User: The target is a bacterial DUF3168 domain-containing protein, possibly a single domain of it: MIDVTLNIANQLAEIVPDAIIYREQQEQSFEEPSFYIYEIQSNSKDELMDYQMRSHLYCVVWFPDSSLDDPGVKEQCENMRQKLLDEFSFIDGLQVKVLNKEAKINENTLNLTFKIRYRVTKPQENNQLKELQTNGGLKNG

The starting design is a 74-residue minibinder: NLFLEGKSLKELKKEFRFLYAQSKSNHEDLEKLLEEFKEAAKQIEDEADRKELERILENSKKDYEEFRKKVLSQ

Here is the predicted structure of the unmutated complex.
Amino acid sequence: MIDVTLNIANQLAEIVPDAIIYREQQEQSFEEPSFYIYEIQSNSKDELMDYQMRSHLYCVVWFPDSSLDDPGVKEQCENMRQKLLDEFSFIDGLQVKVLNKEAKINENTLNLTFKIRYRVTKPQENNQLKELQTNGGLKNG
Amino acid sequence: NLFLEGKSLKELKKEFRFLYAQSKSNHEDLEKLLEEFKEAAKQIEDEADRKELERILENSKKDYEEFRKKVLSQ
């Protein structure tokens, strides 16, 4: 089974070493600075030869460190926006491009939406899953 | 299970940022969040603070409408 969220988190950790990354909803405030990753929607489309095309629409949220004044939260979000637009382009663990990146800053929080797509064999047959090795961690809350 | 009574504007802003990010994936949760924070805004006696929270809620409602358009266009 493919853990798409873990692969996204690992790629973010390559770009931002030592990043704190959440994937689960939290009752209390996230640590800052941090990423929060969630899937907006996914779909599957059957193809010939028992292949299935899977598509995932994701959001990556980044919370700046609100305790810092230099740089302040606005500049932090602008810098992270530029960094992700420049560098978050390929998911190594899935060998897929990051498609349709759109970044928006709302109330001092950066939001990046994007799409990924990949092909698998249908679930009733052997799924071919490449093993993934990462140095980054995913913080579950 | 949002608990907003007695919170300062600073605390309300921080909680809203956090909860808004988590609520965008579910329309009912987002609507409930906005309603709860609207009620919290009414309880703020200082007009400048109340207006600031109301501004944040309105900006986030617009942000959410754009987000939904994007999701529906996918």
């Amino acid at each position: 089974m493919i853990d798409v969220t873990l692969n996204i988190a690992n790629q973010l950790a390559e770009i931002v070493p030592d990043a704190i990354i959440y994937r689960e909803q939290q009752e209390q405030s996230f640590e800052e600075p941090s990423f929060y990753i969630y899937e907006i929607q996914s779909n599957s489309k059957d193809e010939l030869m028992d292949y299935q095309m899977r598509s995932h629409l994701y959001c990556v949220v980044w919370f700046p460190d609100s305790s810092l004044d230099d740089p302040g939260v606005k500049e932090q979000c602008e810098n992270m926006r530029q960094k992700l637009l420049d560098e978050f382009s390929f998911i190594d663990g899935l060998q897929v491009k990051v498609l349709n990146k759109e970044a928006k800053i709302n109330e001092n929080t950066l939001n990046l939406t994007f799409k990924i797509r990949y092909r698998v064999t249908k679930p009733q047959e052997n799924n071919q899953l490449k093993e993934l090795q990462t140095n980054g961690g995913l913080k579950n809350g | 299970n949002l608990f907003l009574e007695g919170k300062s504007l600073k605390e309300l802003k921080k909680e809203f940022r956090f909860l808004y990010a988590q609520s965008k994936s579910n329309h009912e949760d987002l609507e409930k969040l906005l309603e709860e924070f609207k009620e919290a805004a009414k309880q703020i006696e200082d007009e400048a603070d109340r207006k600031e929270l109301e501004r944040i809620l309105e900006n986030s409602k617009k942000d959410y409408e754009e987000f939904r358009k994007k999701v529906l266009s996918q």

How does it sit on the target?

Expert: It lays two helices across the target's strands and nearby loops. On binder helix 1, R17 pairs with target E32, while F18, A21 and Q22 cover a patch that includes target F30, Y36, V61 and F63. Binder helix 3 makes polar contacts with target E102, K104, N106 and E107, and rests its F67 and V71 against target I40.

Structures and binding effects alike are computed, not measured, and reflect how a structure prediction model judges the interface.

User: What does S25F/N59R do?

Expert: Binder S25, in the loop after helix 1, lies against target Y38, and N59 on helix 3 hydrogen-bonds to target E107. The modelled interaction gets much weaker. F25 reaches target Y38, I40 and C59, and R59 forms a salt bridge with E107, but binder R55 and I56 lose E107 and binder S60 loses its bond to target N106. Either bulky newcomer may be unsettling helix 3. The start remains the working design.

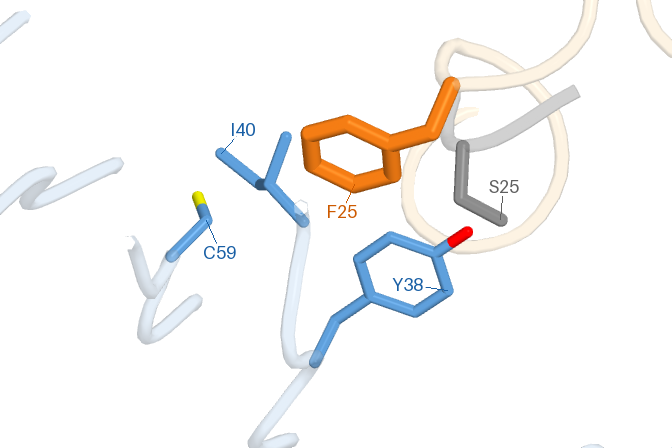
S25F beside target Y38, I40 and C59, with the old side chain gray, the new one orange and target residues blue. Throughout, dashed lines are the polar contacts of just the one model drawn; only those that persist from model to model count as bonds in the text.

User: And E66Q?

Expert: E66, on binder helix 3, only grazes target K104. Predicted affinity holds about level, so the swap is not kept. Q66 hydrogen-bonds to K104, but that bond may merely make up for the lost attraction between opposite charges.

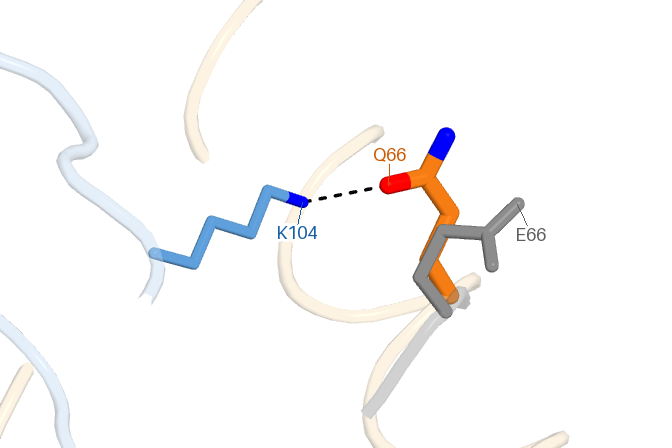
E66Q next to target K104.

User: What about Y20F?

Expert: Binder Y20, on helix 1, has marginal contact with target N106. Removing its hydroxyl brings a predicted loss. F20 is just as loosely engaged, and binder Q22 gains contact with target Q26, so the contacts do not explain the result.

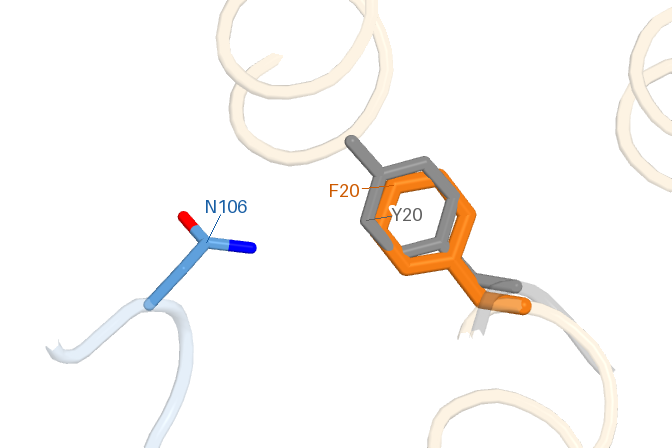
Y20F near target N106.

User: How does F18N/N59H fare?

Expert: Binder F18 rests on target loop residues Q26 and F30, while N59 bonds to target E107. Predicted affinity decreases. N18 touches target S29 and bonds to the F30 backbone, and H59 bonds to target N106 and E107, while binder S60 loses N106. The new hydrogen bonds may not repay the loss of an aromatic ring, though this variant cannot separate the two swaps.

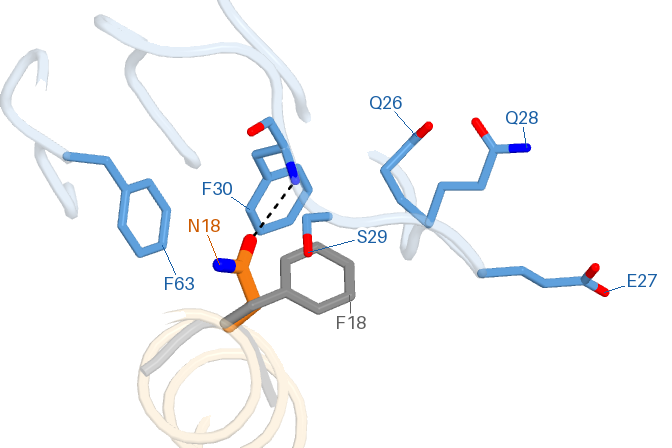
F18N among target Q26, S29, F30 and F63.

User: What happens with Q22R/V71N?

Expert: Binder Q22 makes backbone hydrogen bonds with target Q25 and Q26 and leans on Y36, and binder V71 touches target I40. The modelled interaction is essentially unchanged, and neither swap is adopted. R22 keeps only Y36, N71 meets target I40 and L57, and binder R17 and F18 pick up target F63. The added packing may offset the lost bonds.

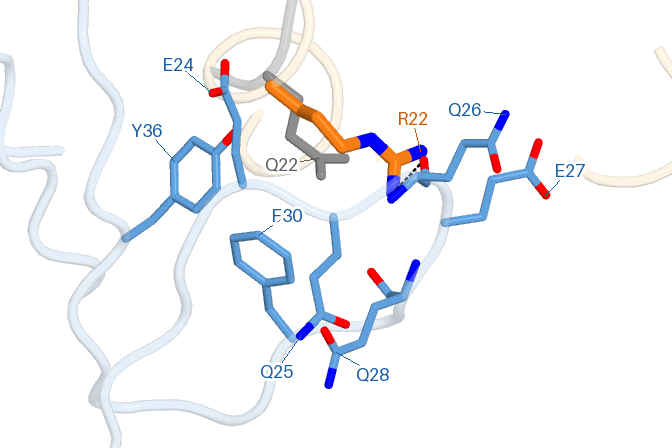
Q22R with target Q25, Q26, F30 and Y36.

User: Suppose the swap is R17F.

Expert: Binder R17 has its salt bridge with target E32 and a hydrogen bond to target T109. There is no clear predicted gain or loss, so arginine stays. F17 lies against target E107 and N108, while binder K14 takes up contact with E32 and binder K10 bonds to the backbone of target S66. Those lysines may compensate for the missing arginine.

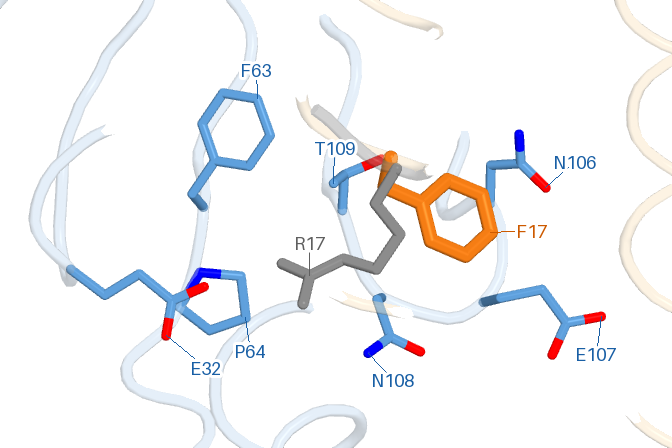
R17F amid target E32, E107, N108 and T109.

User: What comes of E28P/K62E?

Expert: Neither E28 on binder helix 2 nor K62 on helix 3 touches the target consistently. Predicted affinity hardly moves, and the pair is set aside. The new residues also stay off the interface, which probably explains why they matter little despite some reshuffled hydrogen bonds elsewhere.

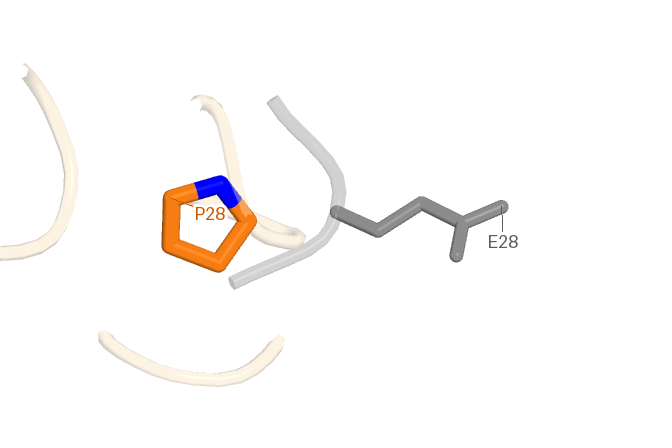
E28P, with the old binder laid onto the new pose and no target residue close enough to draw.

User: And F18S/Q22Y?

Expert: These helix 1 neighbours together cover target Q25, Q26, F30 and Y36. The modelled interaction gets weaker. S18 touches target S29 and F30, and Y22 spreads over Q25, Q26, F30 and Y36, but binder A21 loses target V61. As with F18N, removing the ring at position 18 is a plausible cause, though again a second swap clouds the reading.

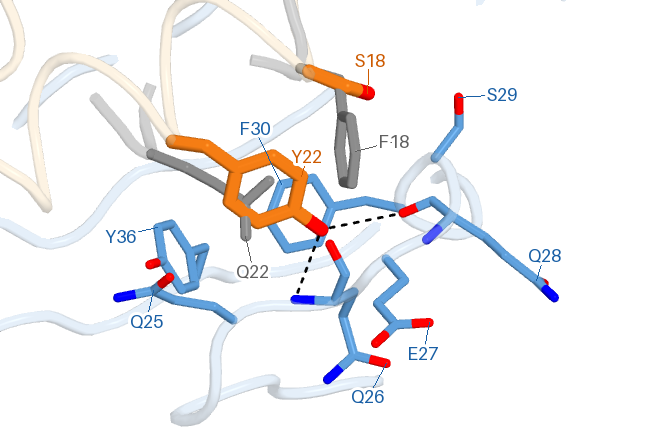
F18S/Q22Y against target Q25, Q26, S29, F30 and Y36.

User: How about F18Y/Q74F?

Expert: Binder F18 sits on target Q26 and F30, and Q74, at the binder's tail, touches target L57. The prediction is roughly a tie, so the start remains the working design. Y18 contacts target S29, F30 and F63 and bonds to E32 and the F30 backbone. F74 lies across a broad target patch including Q41, L57 and K115. Binder A21 and Q22 each give up a contact, which may cancel any benefit.

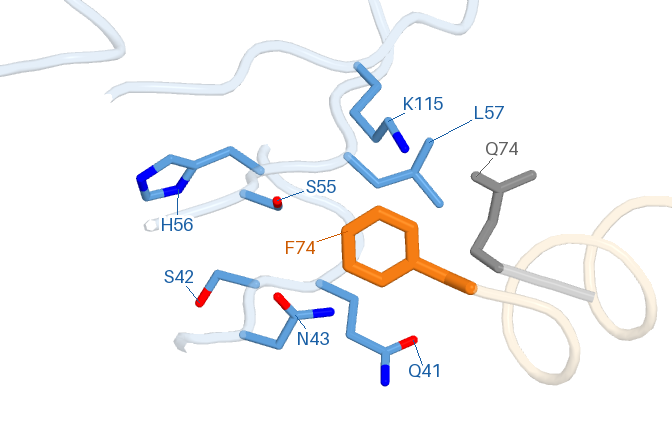
Q74F beside target Q41, N43, L57 and K115.

User: What does D63T do?

Expert: D63, on binder helix 3, forms a salt bridge with target K104 and touches N106. The predicted loss is large. T63 still touches N106, but the bridge is gone, as is the bond from binder S60 to N106. Since this swap comes alone, it suggests that the aspartate's charge anchors this stretch of the helix.

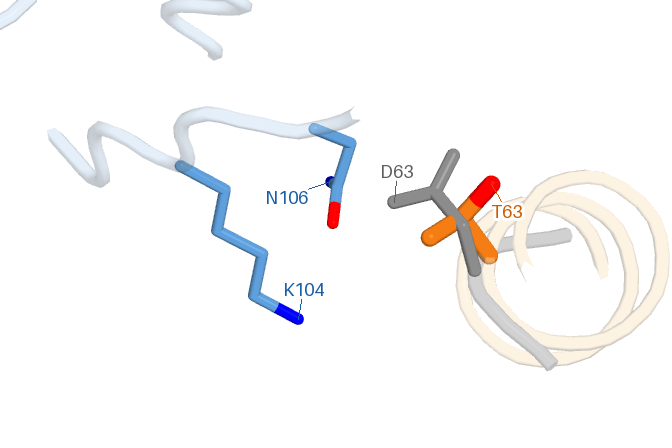
D63T with target K104 and N106.

User: And Q22M?

Expert: Binder Q22 holds target Q25 and Q26 through backbone hydrogen bonds and contacts Y36. Predicted affinity stays about the same, and glutamine is retained. M22 loses the bonds but nestles against target Q25, F30 and Y36. A flexible nonpolar side chain seems a fair substitute beside these aromatic rings.

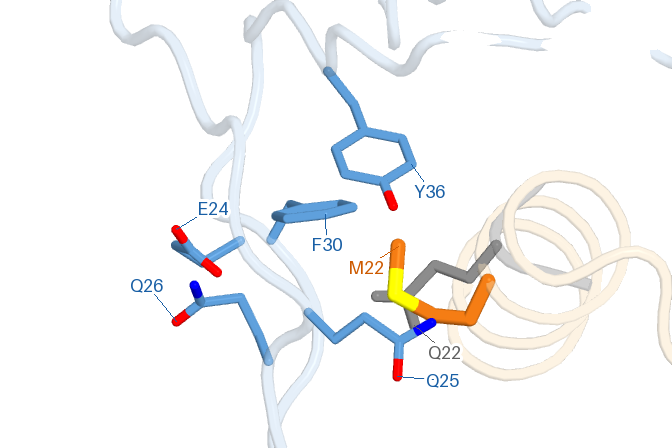
Q22M near target Q25, Q26, F30 and Y36.

User: What about R17G/K70N?

Expert: Both binder residues form salt bridges, R17 with target E32 and K70, on helix 3, with target E102. This variant gives a predicted loss. G17 scarcely reaches target F63, and N70 has no lasting contact. R17F tolerates losing the E32 bridge, so likelier causes are the missing bulk, glycine's tendency to loosen a helix, or the change at position 70.

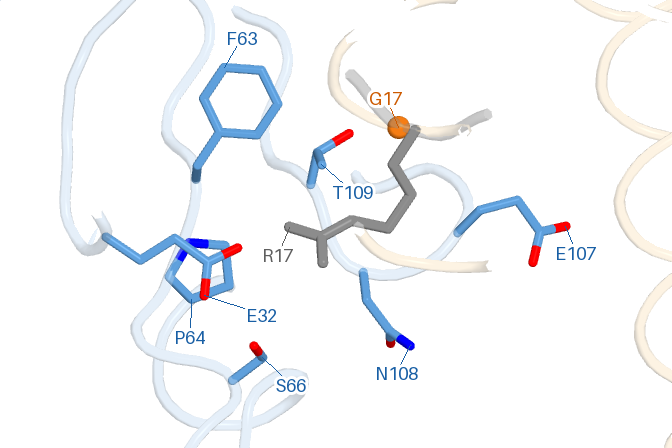
R17G with target E32, F63 and T109.

User: How does S25L fare?

Expert: Binder S25 touches only target Y38. Predicted affinity increases, and this variant becomes the working design. L25 keeps Y38 and extends to target I40, although binder Q74 slips off target L57. Leucine probably covers this hydrophobic strand surface better than a small polar serine. Phenylalanine reaches it too in S25F/N59R, so that loss may reflect excess bulk or the partner swap.

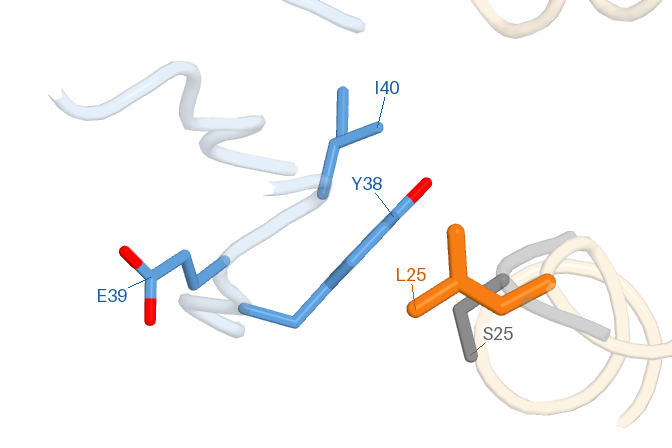
S25L against target Y38, E39 and I40.

User: On that background, what does Q22I/D63E do?

Expert: Binder Q22 now contacts target Q25, Q26, F30 and Y36, and D63 still pairs with target K104. The modelled interaction gets far weaker. I22 retains only Y36. E63 bonds to target N106 but loses K104, and binder K70 ends up near that like-charged lysine. Together with D63T, this suggests that the charge needs aspartate's shorter reach, though Q22I may contribute.

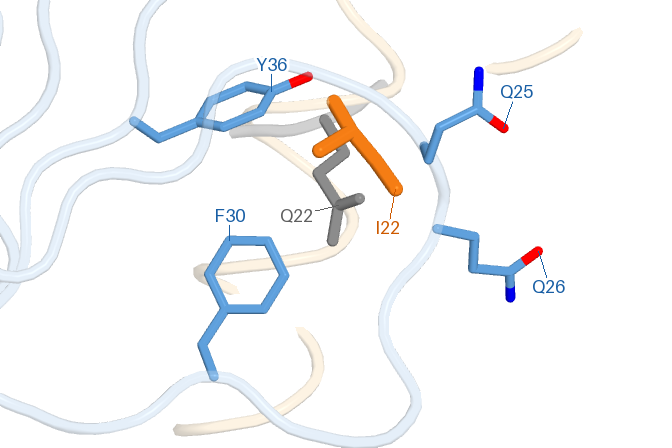
Q22I beside target Q25, Q26, F30 and Y36.

User: And F3N/D29R?

Expert: Binder F3, in the opening loop, and D29, on helix 2, have no stable target contacts. The result is a predicted gain, and both swaps join S25L in the working design. N3 stays off the interface, whereas R29 hydrogen-bonds to target Q25. A bond from binder E15 to target S29 disappears. Arginine's long reach plausibly brings helix 2 into play, but an effect of F3N cannot be excluded.

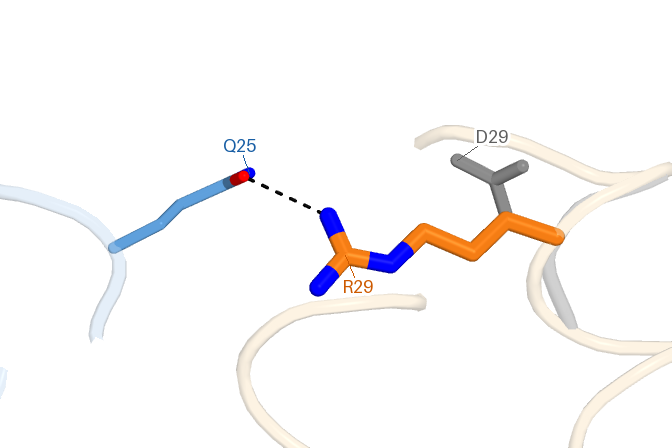
D29R next to target Q25.

User: What happens with L25S/S60F?

Expert: Binder L25 covers target Y38 and I40, and S60 on helix 3 bonds to target N106. Predicted affinity decreases sharply, so the working design stands. The binder cannot be placed reliably, leaving no new contacts to interpret. Reverting position 25 presumably gives up leucine's benefit, and phenylalanine may not fit where the small S60 sits.

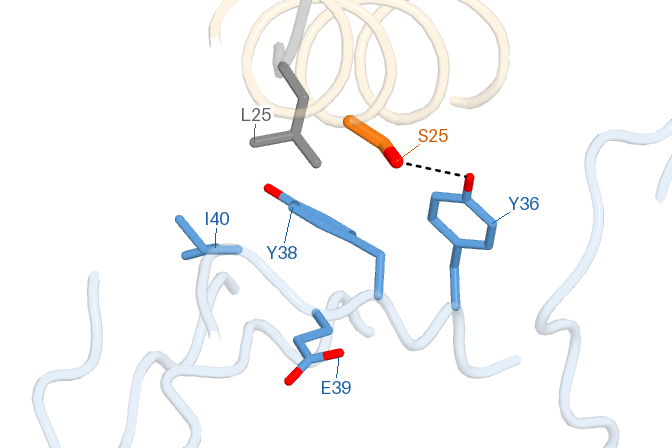
L25S with target Y36, Y38 and I40.

User: What about F67V?

Expert: F67, on binder helix 3, presses against target I40. Shrinking it causes a large predicted loss. V67 makes no persistent contact, and further along the helix N59 loses its packing against target E107 and S60 its bond to target N106. New bonds to target T109 and N111 do not compensate. Valine is probably too short to reach I40 and keep the helix seated.

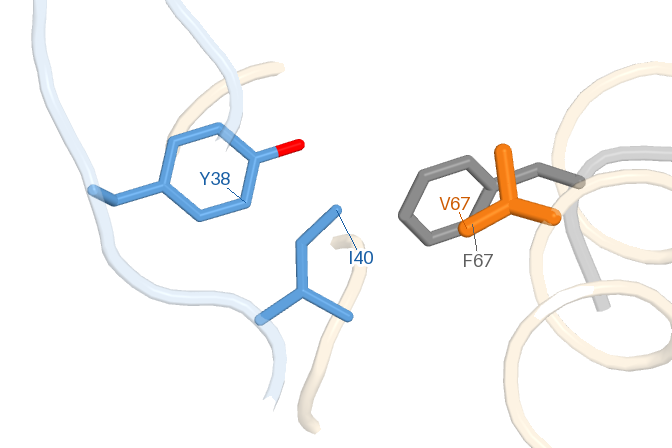
F67V near target Y38 and I40.

User: And F18H/K70F?

Expert: In the working design, binder F18 touches target F30, E32 and F63, while K70 no longer has a steady partner. The modelled interaction gets stronger, and both swaps are kept. H18 preserves those contacts, adds target S29, and bonds to E32 and the F30 backbone. F70 settles on target L57 and T113, and binder Q74 bonds to target K115. Histidine may combine ring packing with polar bonding while phenylalanine adds hydrophobic cover, but neither can be credited alone.

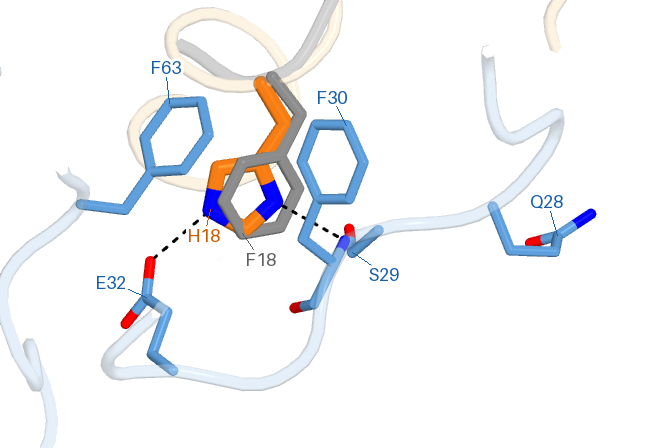
F18H among target S29, F30, E32 and F63.

User: Which design comes out best overall?

Expert: The one carrying F3N/F18H/S25L/D29R/K70F. Its interface is confidently modelled, and its predicted gain over the start is large.

Its sequence is: NLNLEGKSLKELKKEFRHLYAQSKLNHERLEKLLEEFKEAAKQIEDEADRKELERILENSKKDYEEFRKFVLSQ

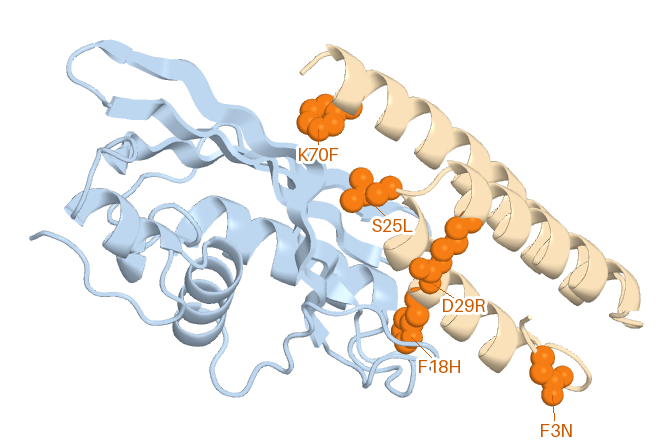
The whole final complex, with the target pale blue, the binder pale orange and side chains that differ from the start as orange spheres.

User: So what does this target want from a binder?

Expert: The predictions favor hydrophobic cover over target Y38 and I40, supplied by leucine at binder position 25 and a large side chain such as phenylalanine at 67. They also favor aspartate at 63, facing target K104. Single swaps support all three choices.

Paired swaps point less firmly to a ring at binder position 18, perhaps best one that also hydrogen-bonds, beside target F30 and E32. They likewise suggest arginine at 29 for target Q25, phenylalanine at 70 for target L57 and T113, and modest polar residues at 59 and 60 for target E107 and N106. Binder positions 17, 22 and 66 tolerate some change.

The predictions disfavor replacing binder D63, shrinking F67 or removing the Y20 hydroxyl. More tentatively, they disfavor small polar residues at 18, glycine at 17, and phenylalanine at 25 or 60. Added contacts seem to pay off mainly when the existing anchors stay in place.